Engineer: The target is a DUF2750 domain-containing protein from Gammaproteobacteria: MTFDNTTFFRETSQSRYDLFVAHIKNGGTCYALADAEGCLNVSIGSERVLPVWPSEEMANEWAKTEHEGFSALDVSNESFTDIWLPGMANDGVSVGVAPNMAGEGIVVQASELLQDIQG

The starting minibinder is: GDEEEDDDDSGRKRRVVNLIDAEVDDDESRKDAIREVARRVAELYEAASSEEAFKEAFKRYYPSLSGTDFFSGYLLRLYEKARKKFKARQ

Co-folded model of the target and the binder:
Amino acid sequence: MTFDNTTFFRETSQSRYDLFVAHIKNGGTCYALADAEGCLNVSIGSERVLPVWPSEEMANEWAKTEHEGFSALDVSNESFTDIWLPGMANDGVSVGVAPNMAGEGIVVQASELLQDIQG
Amino acid sequence: GDEEEDDDDSGRKRRVVNLIDAEVDDDESRKDAIREVARRVAELYEAASSEEAFKEAFKRYYPSLSGTDFFSGYLLRLYEKARKKFKARQ
Repeated sequence: MTFDNTTFFRETSQSRYDLFVAHIKNGGTCYALADAEGCLNVSIGSERVLPVWPSEEMANEWAKTEHEGFSALDVSNESFTDIWLPGMANDGVSVGVAPNMAGEGIVVQASELLQDIQG
Repeated sequence: GDEEEDDDDSGRKRRVVNLIDAEVDDDESRKDAIREVARRVAELYEAASSEEAFKEAFKRYYPSLSGTDFFSGYLLRLYEKARKKFKARQ
């Protein structure tokens, strides 16, 4: 069944993480935010974080709060697991997994997220 | 008992953070490095005969940046943009 955006954002950060992992394991497309120059990366202390969502609408809604100018960039399941997560692990970029509209979300190392997806 | 550890996988570190208060990295000095890498990715795209050849060339190139101070977000967007151009040719 298609997961409604409002219900998804009301889930806990752990639940959204688990739902995101399941979505990718089932071959789903995920979404980062991008502008003309690249993807949105944010810094939290010394940690660089790239947020992702399991639907285009979720990413776009999140961007409207404080990141106007960014819009959803679709990332196929294969690109995400074969290119993105390994590359982010090489660069030490963590993944912000489906943060809610208040901006809260689980942050994990890219290699750890890949393990969860492939396990 | 005031430590609530979930039974998670060994070596995994998870935390909930607030990403709205995070700062976007927009350092002008990094833009020159990003433009150089973008030129190289464009060269890989132009040299590749297929999407699969481009993917394999990019997979060989990306590790060569290991240990550099580079934001993968810019590189990954360029990869997806180029990959989609192959798809549009079909």

Analyst: Every structure and outcome here is computed, so the verdicts reflect predicted interface scores and not measured affinities.

Engineer: The first round makes N18V and K55M in the binder. What happens?

Analyst: The variant is inferior by the score, so the start remains the running best. Neither sequence docks convincingly, leaving no reliable contacts to explain the difference.

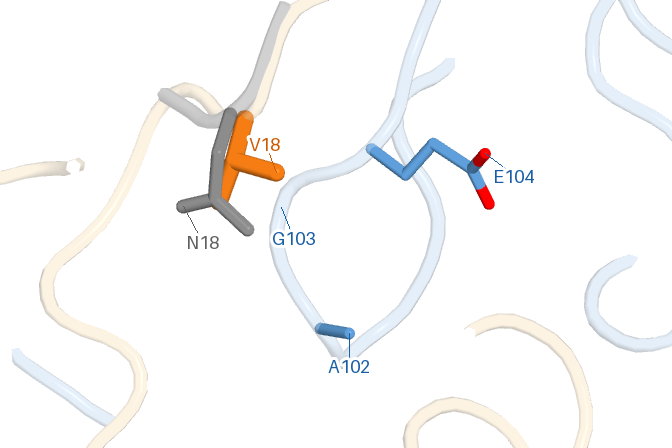
N18V near target Ala102, Gly103 and Glu104, with the old side chain gray, the new one orange and target residues blue. These views use one predicted model apiece and draw its polar contacts as dashes; some don't hold up in repeat predictions, and the text doesn't count them.

Engineer: What about V17L with I20R?

Analyst: The modelled interface improves, and both are kept. A defined pose appears: binder Leu17 rests against target Ile44 and Val107 and pairs its backbone with Gly105. Binder Arg20 forms a salt bridge with target Glu66 and hydrogen-bonds to Thr65 and the backbones of Trp62 and Met101. Either substitution could be responsible.

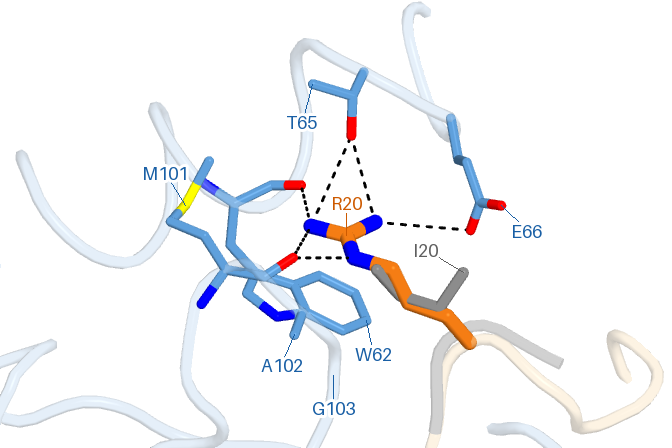
I20R beside target Trp62, Glu66 and Met101.

Engineer: Next come E23Y, D25R, F58L and R83W.

Analyst: Predicted affinity is far lower, and all are discarded. Previously, binder Glu23 and Asp25 pair backbones with target Ser43 and Asn41, while binder Phe58 leans on target Ile83. Now no dependable pose remains, so I cannot single out a cause.

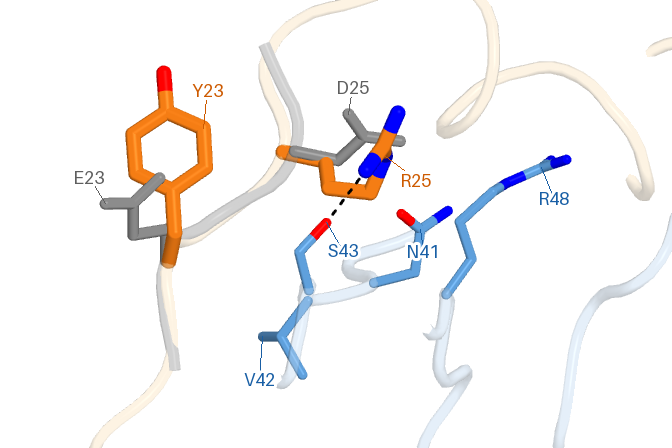
D25R and E23Y near target Asn41, Ser43 and Arg48.

Engineer: And D7I with R77L?

Analyst: The predicted effect is positive, giving a new running best. Binder position 7 makes no lasting contact either way. On the third helix, Leu77 gives up arginine's hydrogen bond to the target's Asp35 backbone, stays against Gly38 and reaches Leu73. That nonpolar contact may explain the gain, though the pair is not separated.

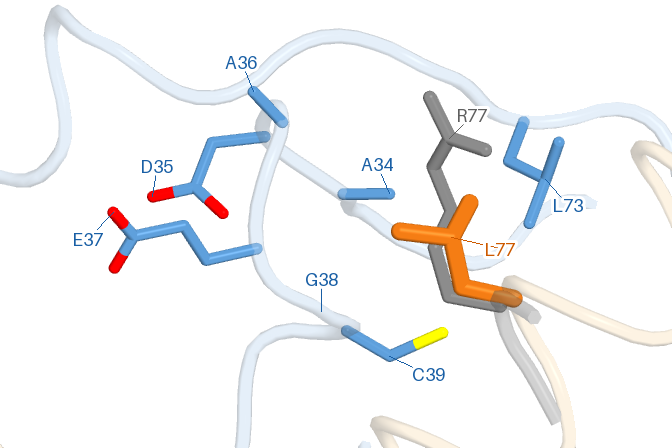
R77L beside target Asp35, Gly38 and Leu73.

Engineer: What does D69G do alone?

Analyst: It is superior by the score and carries forward. In this binder loop, aspartate has no stable partner, whereas the glycine backbone hydrogen-bonds to target Arg48. Binder Arg14 also gains a salt bridge to target Glu112, and binder Ser72 a hydrogen bond to target Asp91. Added flexibility, or one less negative charge, may let the binder settle.

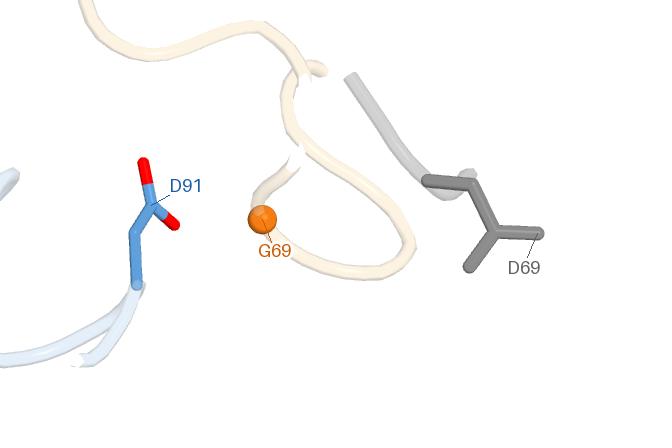
D69G near target Asp91, with the old binder laid onto the new pose.

Engineer: Suppose we combine L17V, R20I, K55R and Y62V.

Analyst: The modelled interface deteriorates sharply, so none stays. Binder Val17 keeps leucine's contacts, and Arg55 still pairs with target Asp82. However, binder Ile20 lacks arginine's polar bonds, and Val62, on the second helix, loses tyrosine's contacts with target Gly87 and Asp91. Either loss could matter.

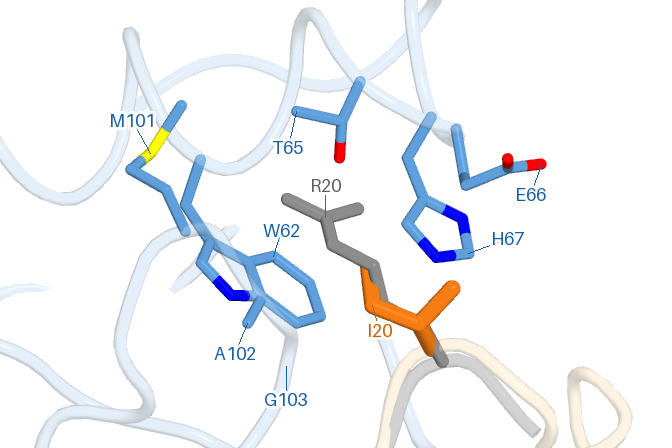
R20I beside target Trp62, Glu66 and Gly103.

Engineer: How do D25V, S72T and Y74H fare?

Analyst: Predicted affinity is higher, and all three join the running best. Binder Val25 retains the backbone pairing with target Asn41 and trades a hydrogen bond to Ser43 for packing against Val42 and Ser43, plausibly because valine suits strand-like geometry. Binder Thr72 still bonds to target Asp91 and now touches Val93. Binder His74 adds a hydrogen bond to the target's Glu37 backbone. The credit cannot be divided.

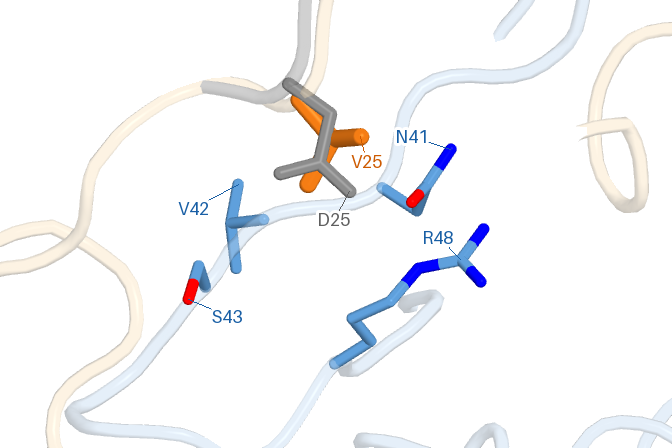
D25V along target Asn41, Val42 and Ser43.

Engineer: Now take L17V, R20L and Y62W.

Analyst: The score is essentially level, and the running best stands. Binder Leu20 loses the salt bridge but still lies against target Trp62. Binder Trp62 preserves tyrosine's contacts with target Gly87 and Asp91 and adds a bond to the Gly87 backbone. Val17 appears tolerable, and the contrast with Y62V suggests a need for a large ring, although the accompanying substitutions differ.

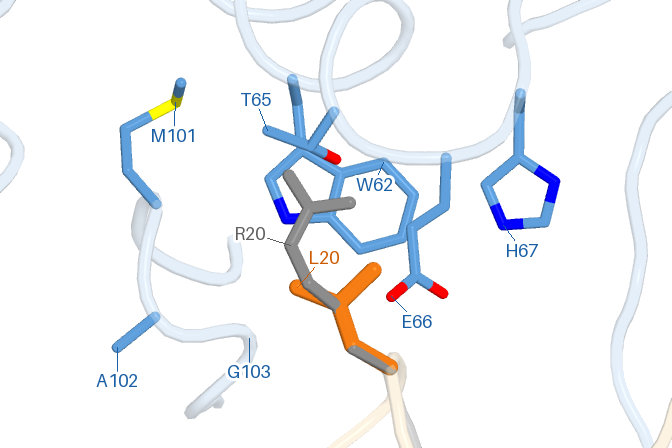
R20L beside target Trp62, Glu66 and Gly103.

Engineer: What follows from R20F with E80K?

Analyst: The predicted effect is strongly negative, and both are dropped. Binder Phe20 lies broadly across arginine's site without its polar bonds. Binder Lys80 gains a salt bridge to target Asp74 but loses glutamate's hydrogen bonds to Ser79 and Trp84. Since Leu20 seems tolerated, I suspect the charge reversal or the ring's bulk.

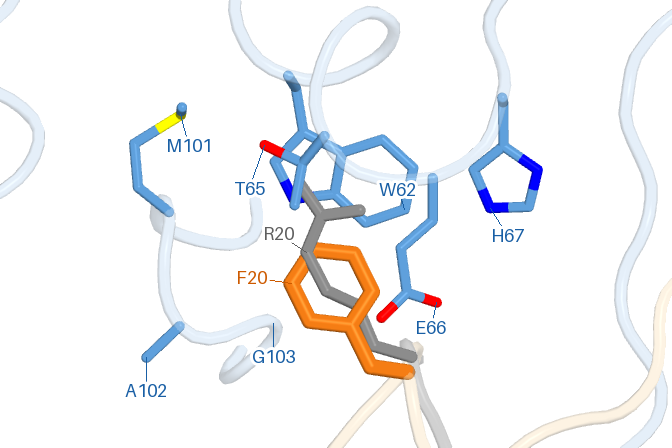
R20F beside target Trp62, Thr65 and Glu66.

Engineer: And D6L, I7Y and L19I together?

Analyst: Predicted affinity is about unchanged, so they are not adopted. Binder positions 6 and 7 lose only glancing contact with target Gln14. Binder Ile19 keeps target Val49, Trp62 and the Gly103 backbone bond, while shifting from Val42, Ile44 and Pro51 toward Gly96, Pro99 and Val107. This hydrophobic pocket apparently accepts either shape.

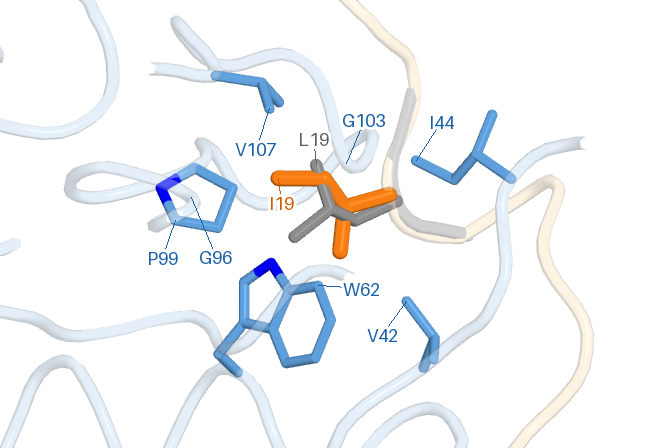
L19I among target Ile44, Trp62, Pro99 and Val107.

Engineer: What about Y79E by itself?

Analyst: It is far inferior by the score and is set aside. Both side chains reach from the binder's third helix to target Ile83, but a carboxylate is probably a poor replacement for a ring against that nonpolar surface. Binder Tyr62 and Pro63 also lose packing against target Asp91 and Asn90, respectively.

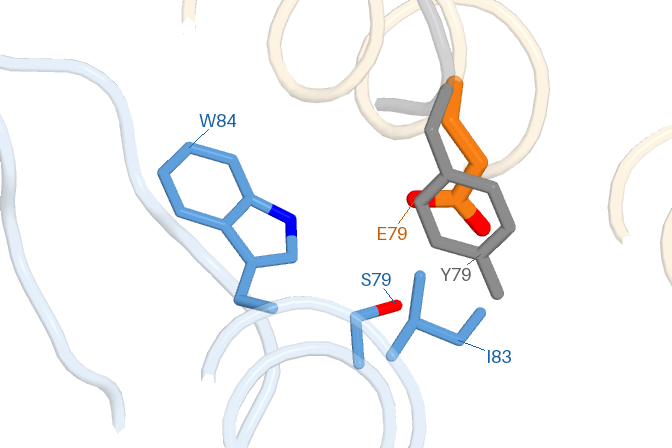
Y79E near target Ser79, Ile83 and Trp84.

Engineer: Next are L76M and K81L.

Analyst: The modelled interface deteriorates greatly, and the running best holds. Binder Leu76 sits against target Trp84 and Met88, whereas methionine shifts to Ile83 and Trp84. Binder position 81 loses only a faint touch on target Ala36. I infer that leucine's fit matters, though K81L may contribute.

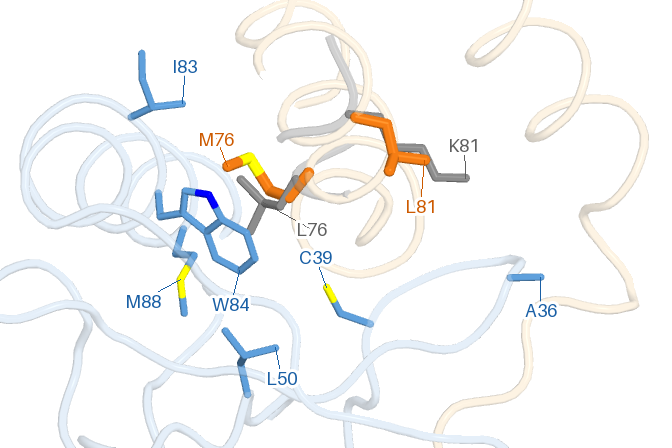
L76M and K81L near target Ala36, Ile83, Trp84 and Met88.

Engineer: Does T68N make a difference?

Analyst: The predicted effect is negligible, so it is not kept. Threonine in this binder loop has no consistent partner, and asparagine merely grazes target Asp91.

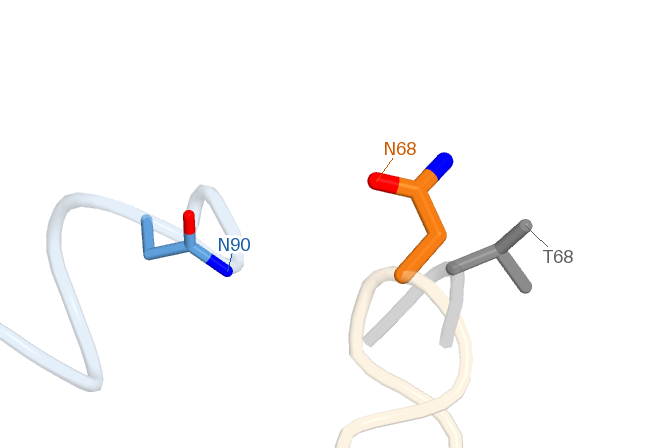
T68N near target Asn90.

Engineer: What if T68N comes with D6V, I34M and F70D?

Analyst: That set is superior by the score and becomes the running best. Binder Val6 settles against target Gln14, which aspartate only brushes. Binder Met34 and Asn68 hardly reach the target, and Asp70 loses phenylalanine's faint contact with target Arg48. T68N is neutral alone, so the others probably matter more, but the contacts explain little.

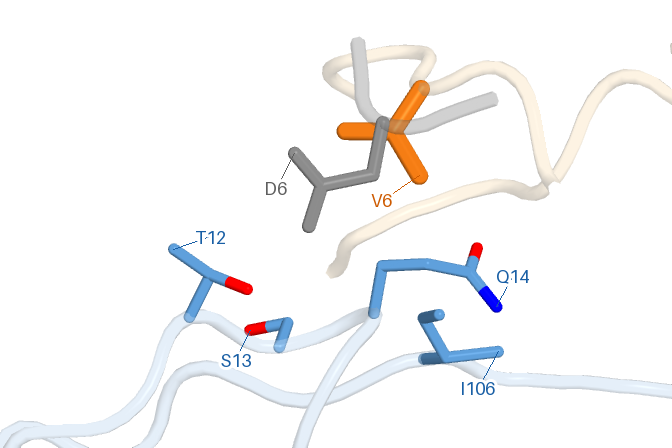
D6V near target Ser13, Gln14 and Ile106.

Engineer: How about L17Q and L76V?

Analyst: Predicted affinity is much lower, and neither survives. Binder Gln17 keeps leucine's contacts but places a polar amide against target Ile44 and Val107. The shorter binder Val76 holds target Trp84 and loses Met88, as methionine does. Both are plausible costs.

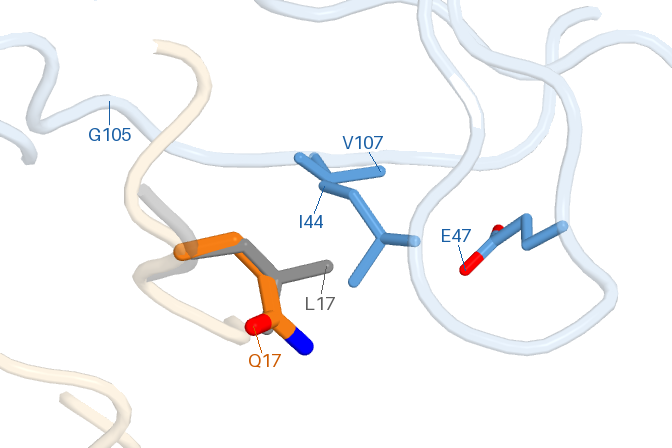
L17Q beside target Ile44, Gly105 and Val107.

Engineer: And A22G, D27L and Y79F?

Analyst: The modelled interface improves, so these carry forward. Binder Gly22 only skims target Val42, where alanine packs, and binder position 27 remains without a regular partner. Binder Phe79 stays against target Ile83, suggesting tyrosine's hydroxyl is dispensable. The contacts do not reveal the source of the gain.

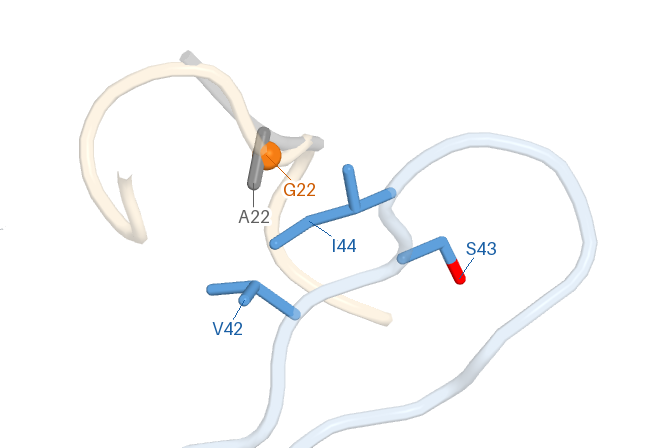
A22G beside target Val42, Ser43 and Ile44.

Engineer: What does R20L do on its own?

Analyst: Predicted affinity barely moves, and arginine stays. Binder Leu20 gives up the target Glu66 salt bridge and the backbone hydrogen bonds while packing against Trp62, Glu66 and Gly103. Those polar bonds therefore seem replaceable.

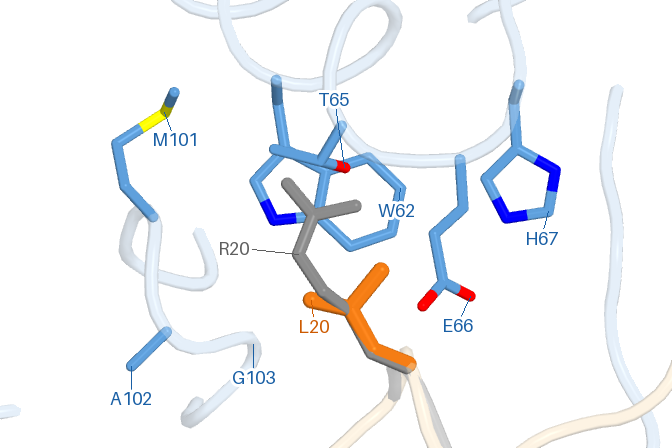
R20L near target Trp62, Glu66 and Met101.

Engineer: Which design is best overall?

Analyst: The one from round sixteen, far superior to the start by the score and with a confidently predicted interface: GDEEEVIDDSGRKRRVLNLRDGEVVDLESRKDAMREVARRVAELYEAASSEEAFKEAFKRYYPSLSGNGDFTGHLLLLFEKARKKFKARQ

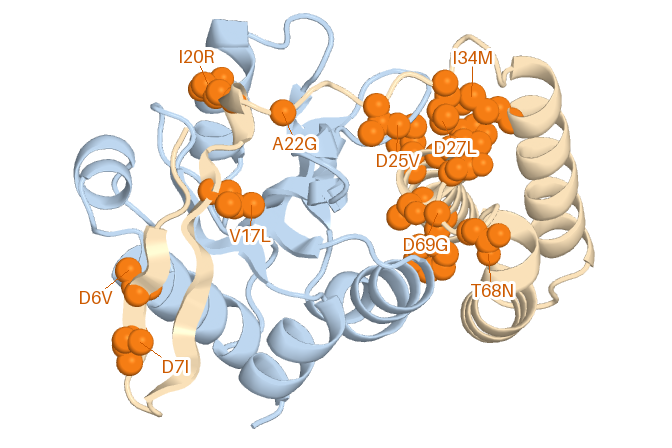
The whole final complex, with the target pale blue, the binder pale orange and side chains that differ from the start as orange spheres.

Engineer: So what does this target want from a binder?

Analyst: The predictions favor an extended segment that pairs backbones with the target's strands, using binder Arg15, Leu17 and Leu19 at target Val107, Gly105 and Gly103, and binder Glu23 and Val25 at target Ser43 and Asn41. Binder positions 17 and 19 suit branched hydrophobic side chains, and position 20 takes arginine or leucine. Binder Arg14 complements target Glu112 and Asp116.

On the binder's helices, they favor a ring at 79 against target Ile83, leucine at 76 against target Trp84 and Met88, and a large hydrogen-bonding aromatic at 62 near target Asp91. Binder Leu77 and Glu80 meet target Leu73, with Glu80 also bonding to target Ser79 and Trp84. Glycine is preferred to aspartate at binder position 69.

The clearest thing to avoid in the binder is glutamate at 79. Glutamine at 17, phenylalanine at 20, valine at 62, methionine or valine at 76 and lysine at 80 are also suspect, though each appears only alongside other substitutions.